# Mutating an antibody Fv against molybdopterin synthase

The target is the catalytic subunit of bacterial molybdopterin synthase: MSVRVEIGKARLDPGRVLSSLACPADGAVNLFLGVVRDHHQSRRVLRLEYHAYGAMAKQKMQQIADEVTERFGATSVVLLHRLGTLEIGDVSVLVAVATAHRAESFTACRHAIERIKSEVPIWKKEHFEDGVAWVEGCRPGAPDPSPI

The starting Fv, with each chain numbered sequentially: VH: EVQLQESGPSLVKPSQTLSLTCSVTGDTDTIYVWSWIRKFPGNKLEYMGYITYAGNTIYHPSLKSRISITRDTSKNQYYLQLNSVTTEDTATYYCARGLPDYWGQGTSVTVSS VL: DIVLTQSPATLSVTPGDSVSLSCRASQSVNKNLHWYQQKSHESPRLLIKYASRLVSGIPSRFSGSGSGTDFTLSINSVETEDFGMYFCQQRYTLNSTFGGGTKLEIK

Predicted starting complex, target first:
Amino acid sequence: MSVRVEIGKARLDPGRVLSSLACPADGAVNLFLGVVRDHHQSRRVLRLEYHAYGAMAKQKMQQIADEVTERFGATSVVLLHRLGTLEIGDVSVLVAVATAHRAESFTACRHAIERIKSEVPIWKKEHFEDGVAWVEGCRPGAPDPSPI
Amino acid sequence: EVQLQESGPSLVKPSQTLSLTCSVTGDTDTIYVWSWIRKFPGNKLEYMGYITYAGNTIYHPSLKSRISITRDTSKNQYYLQLNSVTTEDTATYYCARGLPDYWGQGTSVTVSS
Amino acid sequence: DIVLTQSPATLSVTPGDSVSLSCRASQSVNKNLHWYQQKSHESPRLLIKYASRLVSGIPSRFSGSGSGTDFTLSINSVETEDFGMYFCQQRYTLNSTFGGGTKLEIK
């Protein structure tokens, strides 16, 4: 059983993550990848910038990982979020959950990504073909940091 | 705050089935793993197994042939059955939630003829 | 199964002393090692999770350290309420196991 939580500028590598989750007792692995798309709201997206409120974002993601292992019986949890400038097709967020049985893997994986989207103070700046816009990812109860 | 309470017989004869109930109150969220753990004379703890919120079970290999953990979600109750008991099953039995982060008060069970 | 060996079996101290309790695993459990306190006639209480993370509501005089096979629970300035049994638990495998316990008693 292992937990890995990382937020940083390093490229996310799903293949390496899946290789690290090998456990004989696991019957299921579920993987979610958030991928940078080439459009948003009918506008063509050229690239994204991801920003975070550092220590708070890490703390929130750690709380989510703890919940997944303690509540859902997950044997391994990997929660990764990339920051900085991402190109079309890059992985921005990775959730991987390993469990003994498949039902828990689906529920745990979905729960993790939904909690990340709703509670972790990470937001993005989209660079469109015709301009730039901020797209908020989370609104915590505490004061939000200003986007750049 | 969640509270767990074990109930059942304090004395069971050898070869019979031990049946215990865990009643859970004070929590509306049942999305957890729910465990049975026992403490032998001499302070040795044994993790017997768990049931998930989805109804899936994991049992200690040494108990797998005689243990059953079940639930009734409408009553928020969890059940332990241990078949073919011997004097070596004499212990204090706990139900527990999660890691465990919450434990019941424990119920003492003696197996004796 | 992963065997957890706790030492010493009994530790006699005076309130105010600082103490360390050892838990050694038969193979690596990474940081998946948790500490519980059990006082007479009470249920176990979670103190430390994942080797070093203090549980909310537990006094800051408790701390944990270690990774792999060697783990330590430390109590800085023992108080009279701290006497009782202390257990370590690994959850690295689905077949979770506990140590044999350390009894902390008044000298």

All structures and binding effects here are computer predictions, not measurements.

## Round 1: VH p.Tyr50Trp, VH p.Ala54Pro and VL p.Arg91Phe

In CDR-H2, Tyr50 grazes target Gly73, and Ala54 grazes target Ala103 and Glu104. Arg91 in CDR-L3 brushes target Met1 and Thr69. Is this variant predicted to be affinity-enhancing, affinity-reducing or neutral?

Result: Strongly affinity-reducing, by prediction. No reliable bound structure emerges. Tryptophan's bulk or proline's rigidity could disturb CDR-H2, but no single mutation can be blamed.

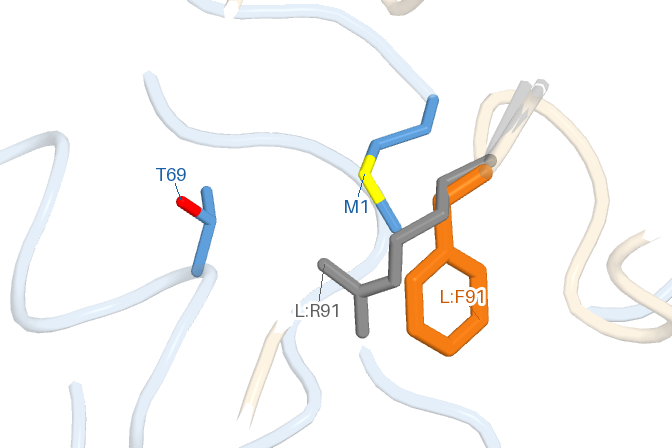
VL p.Arg91Phe, laid onto the earlier pose near target Met1 and Thr69, with the old side chain gray, the new orange and the target's residues blue. In every panel, a dashed line is a polar contact in that particular model; the text goes by what most predictions agree on, which may be fewer bonds.

## Round 2: VH p.Leu99Lys, VL p.Asn32Tyr and VL p.Leu94Val

Leu99 in CDR-H3 rests against target Glu70, Asn32 in CDR-L1 against Met1, and Leu94 in CDR-L3 against Ala25 and Thr75. How would you describe the predicted impact on binding?

Result: Negative, most likely. Tyr32 hydrogen-bonds to the target's Val3 backbone, but Lys99 and Val94 make only glancing contact. VL Arg91 gains a salt bridge to target Glu70 while VL Lys49 loses its own. Looser packing may outweigh the gains.

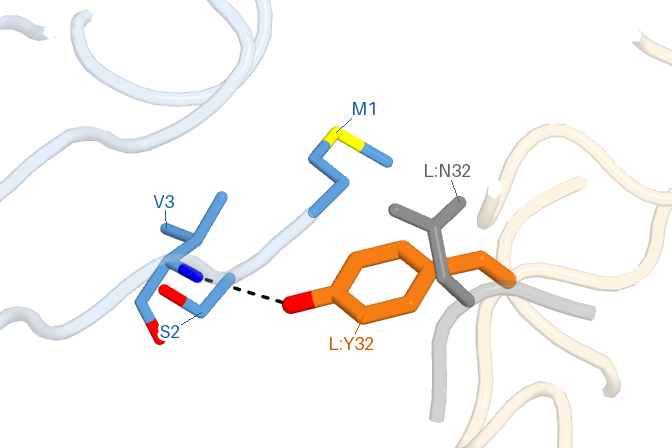
VL p.Asn32Tyr with target Met1, Ser2 and Val3.

## Round 3: VL p.Tyr92His

Tyr92 in CDR-L3 lies against target Met1, and their backbones share a hydrogen bond. What's the likely effect?

Result: Likely no real change in predicted binding. His92 keeps the backbone pairing and trades packing for another hydrogen bond to Met1's backbone, apparently an even exchange.

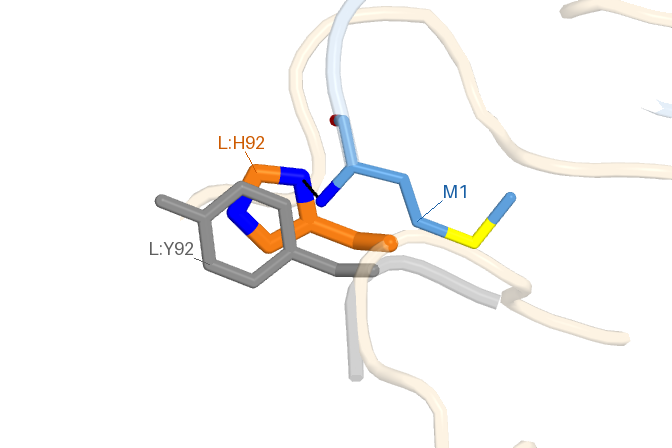
VL p.Tyr92His beside target Met1.

## Round 4: VH p.Tyr32Gln

Tyr32 in CDR-H1 leans on target Arg71. Should we expect enhanced, reduced or unchanged affinity?

Result: Reduced predicted affinity. Gln32 still meets Arg71, but neighboring VH Val33 loses its backbone hydrogen bond to that residue. The rigid aromatic ring may hold this loop in place better than a flexible amide does.

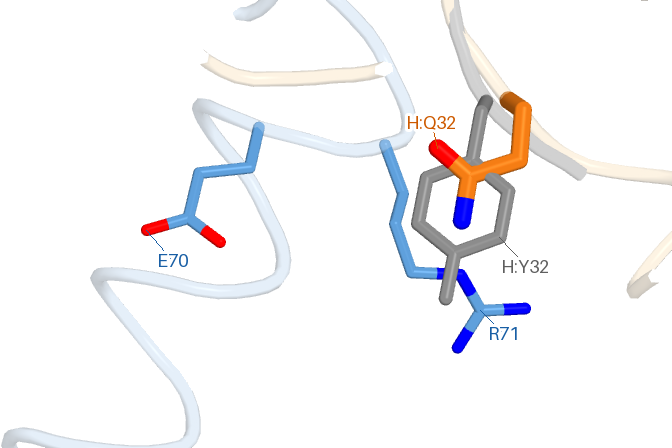
VH p.Tyr32Gln with target Glu70 and Arg71.

## Round 5: VL p.Tyr50His

Tyr50 in CDR-L2 sits against target Asp66 and hydrogen-bonds to Thr69. How might this mutation affect binding?

Result: Positively, the prediction says, and this variant becomes the incumbent. His50 stays against Asp66 and hydrogen-bonds to Glu70, while VL Arg91 gains a bond to Glu70's backbone. A smaller polar ring plausibly suits this acidic helix.

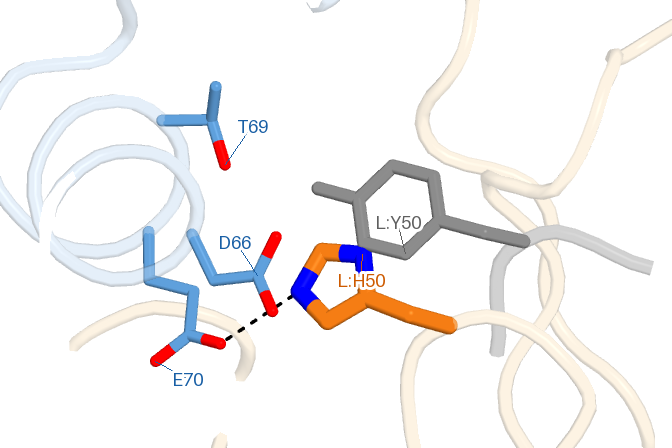
VL p.Tyr50His with target Asp66, Thr69 and Glu70.

## Round 6: VH p.Tyr50Arg, VH p.Gly98Met and VL p.Asn32His

All three touch the incumbent's target lightly: VH Tyr50 at Gly73, Gly98 in CDR-H3 at Glu70, and VL Asn32 at Met1. What's the likely effect?

Result: Likely a large loss in predicted binding, with no dependable placement of the Fv. Methionine may not fit where glycine sat, though the other mutations could also be responsible.

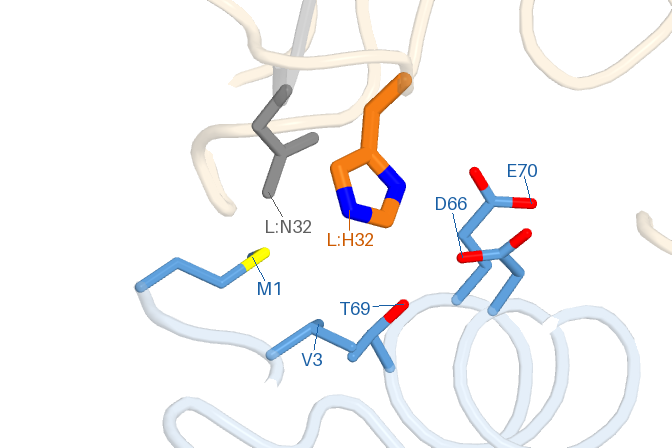
VL p.Asn32His with target Met1, Val3, Asp66, Thr69 and Glu70.

## Round 7: VL p.Arg53Thr

Arg53 in CDR-L2 lies along target Gln62 and forms a salt bridge with Asp66. Would you classify the variant as affinity-enhancing, affinity-reducing or neutral?

Result: Predicted neutral, so Arg53 stays. Thr53 makes no lasting contact with the target. The lost salt bridge may be worth little because water competes for exposed charges.

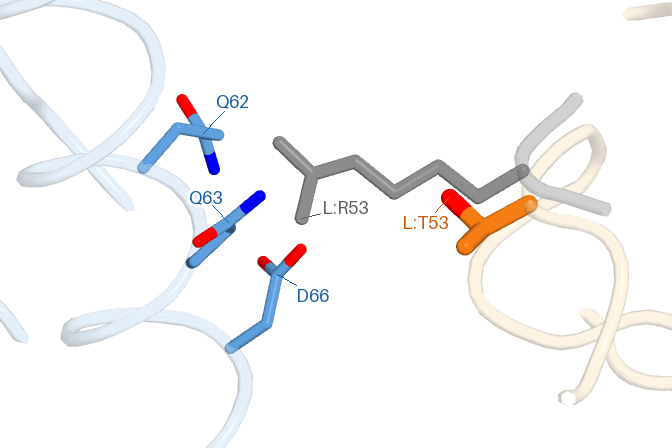
VL p.Arg53Thr with target Gln62, Gln63 and Asp66.

## Round 8: VH p.Thr52Asn

Thr52 in CDR-H2 nestles against target Glu104 and hydrogen-bonds to it. How would you describe the impact?

Result: Strongly negative, most likely, as the modelled complex becomes unreliable. Asparagine can also donate hydrogen bonds, so threonine's shorter reach and branched shape probably matter here.

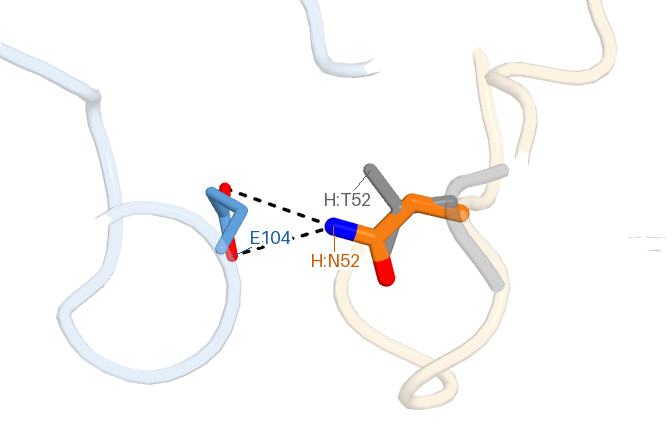
VH p.Thr52Asn beside target Glu104.

## Round 9: VH p.Asn56Trp, VL p.His50Ser and VL p.Arg91Leu

Asn56 in CDR-H2 contacts target His101 and hydrogen-bonds to Glu104. His50 touches target Asp66 and bonds to Glu70, while Arg91 bonds to Glu70's backbone. What's the likely effect?

Result: Likely a steep drop in predicted binding. No trustworthy pose remains. Disturbing hydrogen bonds to both glutamates at once may be too much, but the individual costs are unknown.

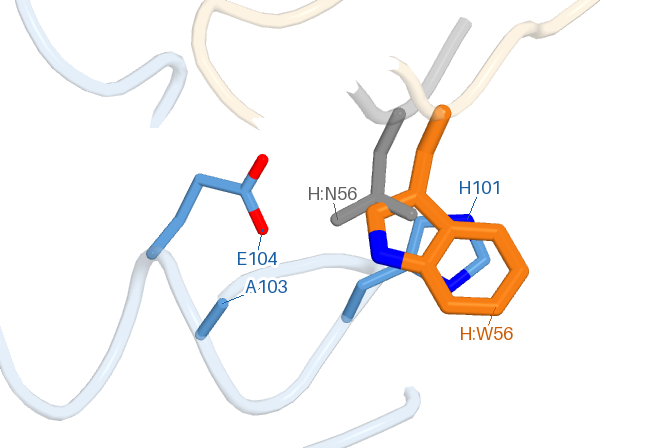
VH p.Asn56Trp with target His101, Ala103 and Glu104.

## Round 10: VH p.Tyr53Asp

Tyr53 in CDR-H2 covers target Glu104 and Thr107, hydrogen-bonding to Thr107 and the Ala103 backbone. Does predicted affinity rise, fall or hold?

Result: It holds, and the incumbent keeps Tyr53. Asp53 has no persistent contact with the target, and the contacts don't explain why that costs so little.

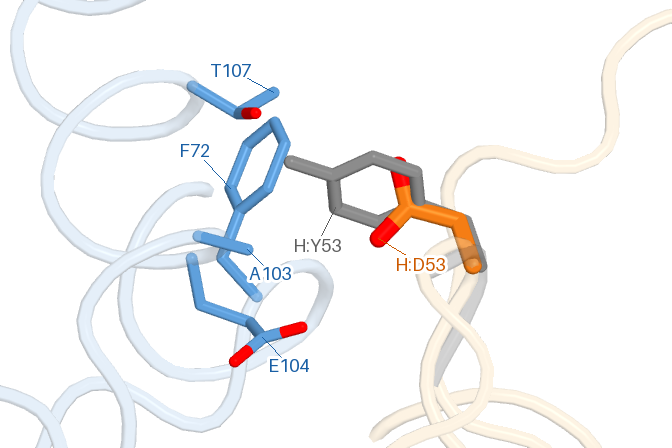
VH p.Tyr53Asp with target Phe72, Ala103, Glu104 and Thr107.

## Round 11: VH p.Asp101Asn

Asp101 in CDR-H3 has no stable contact with the target. How would you describe this mutation's impact?

Result: Positive, most likely, by prediction, giving a new incumbent. Asn101 meets target Glu70 and hydrogen-bonds to it. VH Tyr32 gains a bond to target Arg71, VH Val33 to the Glu70 backbone and VL Asn32 to the Met1 backbone, while VL His50 and Arg91 lose their bonds to Glu70. Swapping a carboxylate for an amide probably replaces charge repulsion with a useful hydrogen-bond donor.

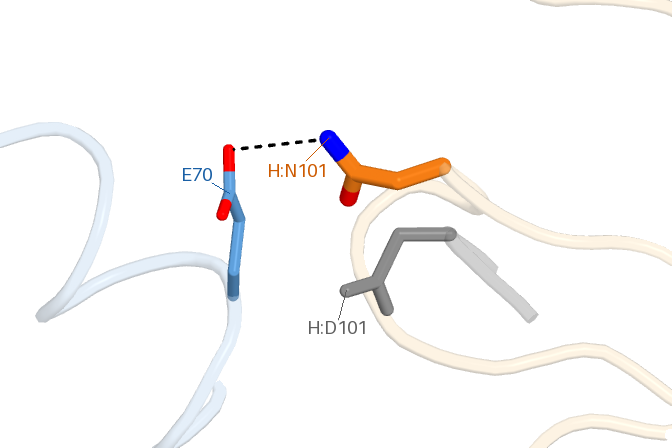
VH p.Asp101Asn beside target Glu70.

## Round 12: VH p.Gly98Lys

Gly98 in CDR-H3 just brushes target Glu70. What's the likely effect?

Result: Likely a large loss, with no credible binding mode predicted. Despite lysine's complementary charge, the outcome echoes the variant containing Met98. This position may lack room for a long side chain, or need glycine's backbone flexibility.

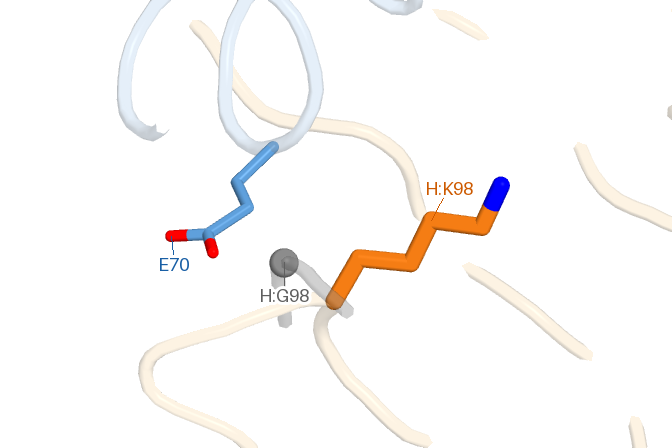
VH p.Gly98Lys beside target Glu70.

## Round 13: VL p.Asn30Gln

Asn30 in CDR-L1 grazes target Ser2. Is the variant affinity-enhancing, affinity-reducing or neutral?

Result: Neutral, as modelled, so Asn30 stays. Gln30 hydrogen-bonds to target Ser2 and the Met1 backbone, while VH Tyr53 loses its bond to target Ala103. Bonds to a potentially mobile chain end may add little.

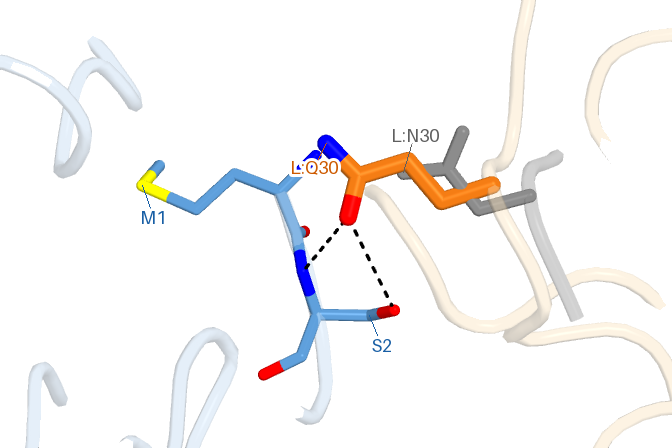
VL p.Asn30Gln with target Met1 and Ser2.

## Round 14: VL p.Arg91Phe

Arg91 now rests against target Met1, their backbones hydrogen-bonded. What impact would you expect from this mutation alone?

Result: Negligible, most likely, and it isn't carried forward. Phe91 preserves both modelled interactions, suggesting that the charge is dispensable here. That points toward the VH mutations in round 1, although the background has since changed.

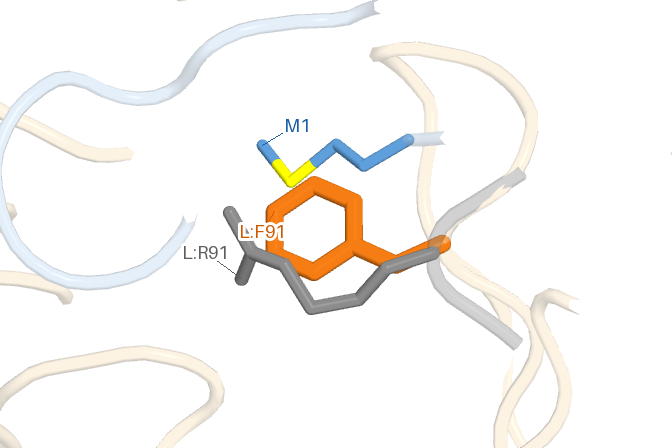
VL p.Arg91Phe beside target Met1.

## Round 15: VL p.Leu54Ser, VL p.Tyr92His and VL p.Leu94Phe

Leu54 in CDR-L2 makes no lasting target contact. Tyr92 lies against target Met1, and Leu94 against Ala25, Thr75 and Ala100. What's the likely effect?

Result: Likely a gain in predicted binding, and all three mutations join the incumbent. Phe94 spreads across target Pro24, Gly27, Thr75, Thr99 and Ala100. His92 only skims Ala22, Pro24 and Thr75, and Ser54 remains out of contact. VL Asn32 moves its hydrogen bond from Met1 to the Thr75 backbone. A broad ring on this largely nonpolar patch is a plausible explanation, but Phe94 is never tested alone.

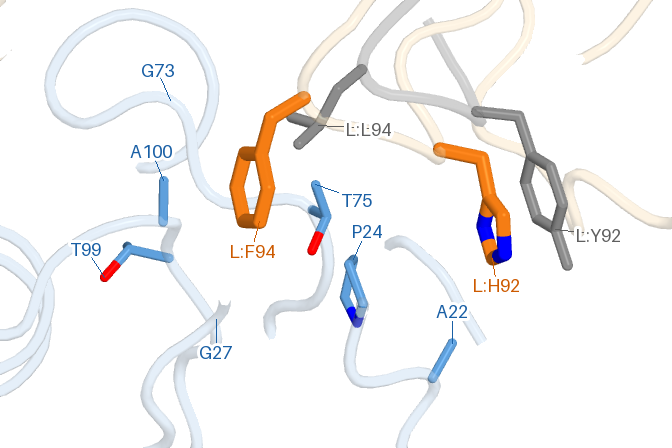
VL p.Leu94Phe and p.Tyr92His with target Ala22, Pro24, Gly27, Gly73, Thr75, Thr99 and Ala100.

## Round 16: VH p.Asn56His

Asn56 contacts target His101 and hydrogen-bonds to Glu104. Is predicted affinity enhanced, reduced or unchanged?

Result: Essentially unchanged, so the incumbent stands. His56 reproduces those contacts, suggesting that either modestly sized donor will serve.

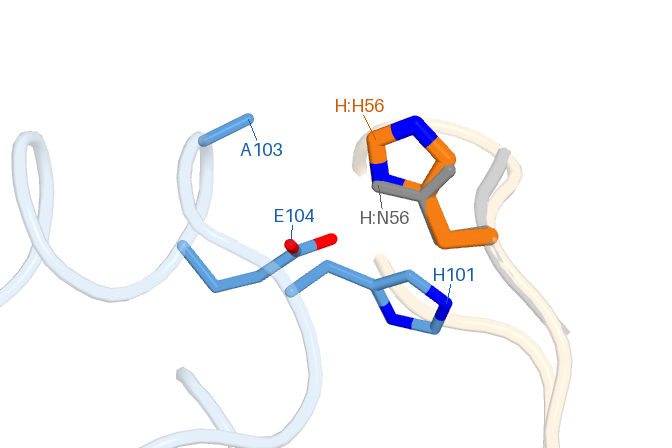
VH p.Asn56His with target His101, Ala103 and Glu104.

## The final design

The best design comes from round 15 and is predicted to bind far better than the start, with a confidently modelled interface. It carries VH p.Asp101Asn and VL p.Tyr50His, p.Leu54Ser, p.Tyr92His and p.Leu94Phe.

Its sequence: VH: EVQLQESGPSLVKPSQTLSLTCSVTGDTDTIYVWSWIRKFPGNKLEYMGYITYAGNTIYHPSLKSRISITRDTSKNQYYLQLNSVTTEDTATYYCARGLPNYWGQGTSVTVSS VL: DIVLTQSPATLSVTPGDSVSLSCRASQSVNKNLHWYQQKSHESPRLLIKHASRSVSGIPSRFSGSGSGTDFTLSINSVETEDFGMYFCQQRHTFNSTFGGGTKLEIK

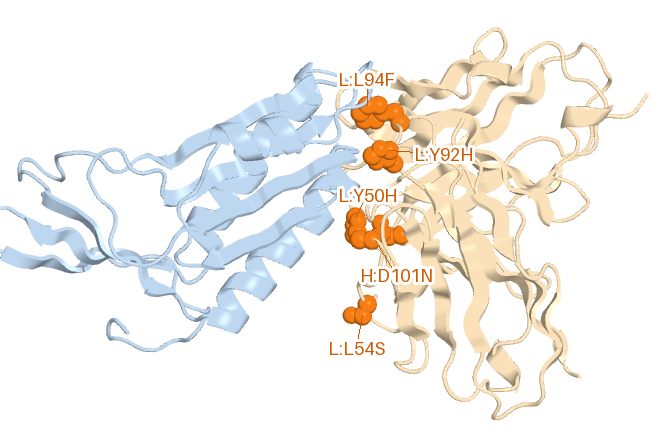
The final complex, with the target pale blue, the binder pale orange and side chains that differ from the start as orange spheres.

## What this target wants

Along the target helix bearing Asp66, Thr69 and Glu70, the predictions favor polar partners: asparagine over aspartate at VH 101, and histidine over tyrosine at VL 50. VL Lys49 supplies salt bridges, and VH Leu99 supplies packing. Target Arg71 is held by VH Asp29, the VH Ile31 backbone and VH Tyr32, whose ring outperforms glutamine.

At target Glu104, the predictions favor threonine at VH 52 and asparagine or histidine at VH 56. The patch around target Pro24 and Ala100 appears to welcome phenylalanine at VL 94, though that evidence comes from a combined change.

They argue against long side chains at VH 98 and asparagine at VH 52, and suggest caution at VH 50, which changes only in combinations that fare badly. Extra hydrogen bonds to the target's N-terminus bring no clear predicted benefit, while the contacts of VH Tyr53 and VL Arg53 can each be lost at little predicted cost.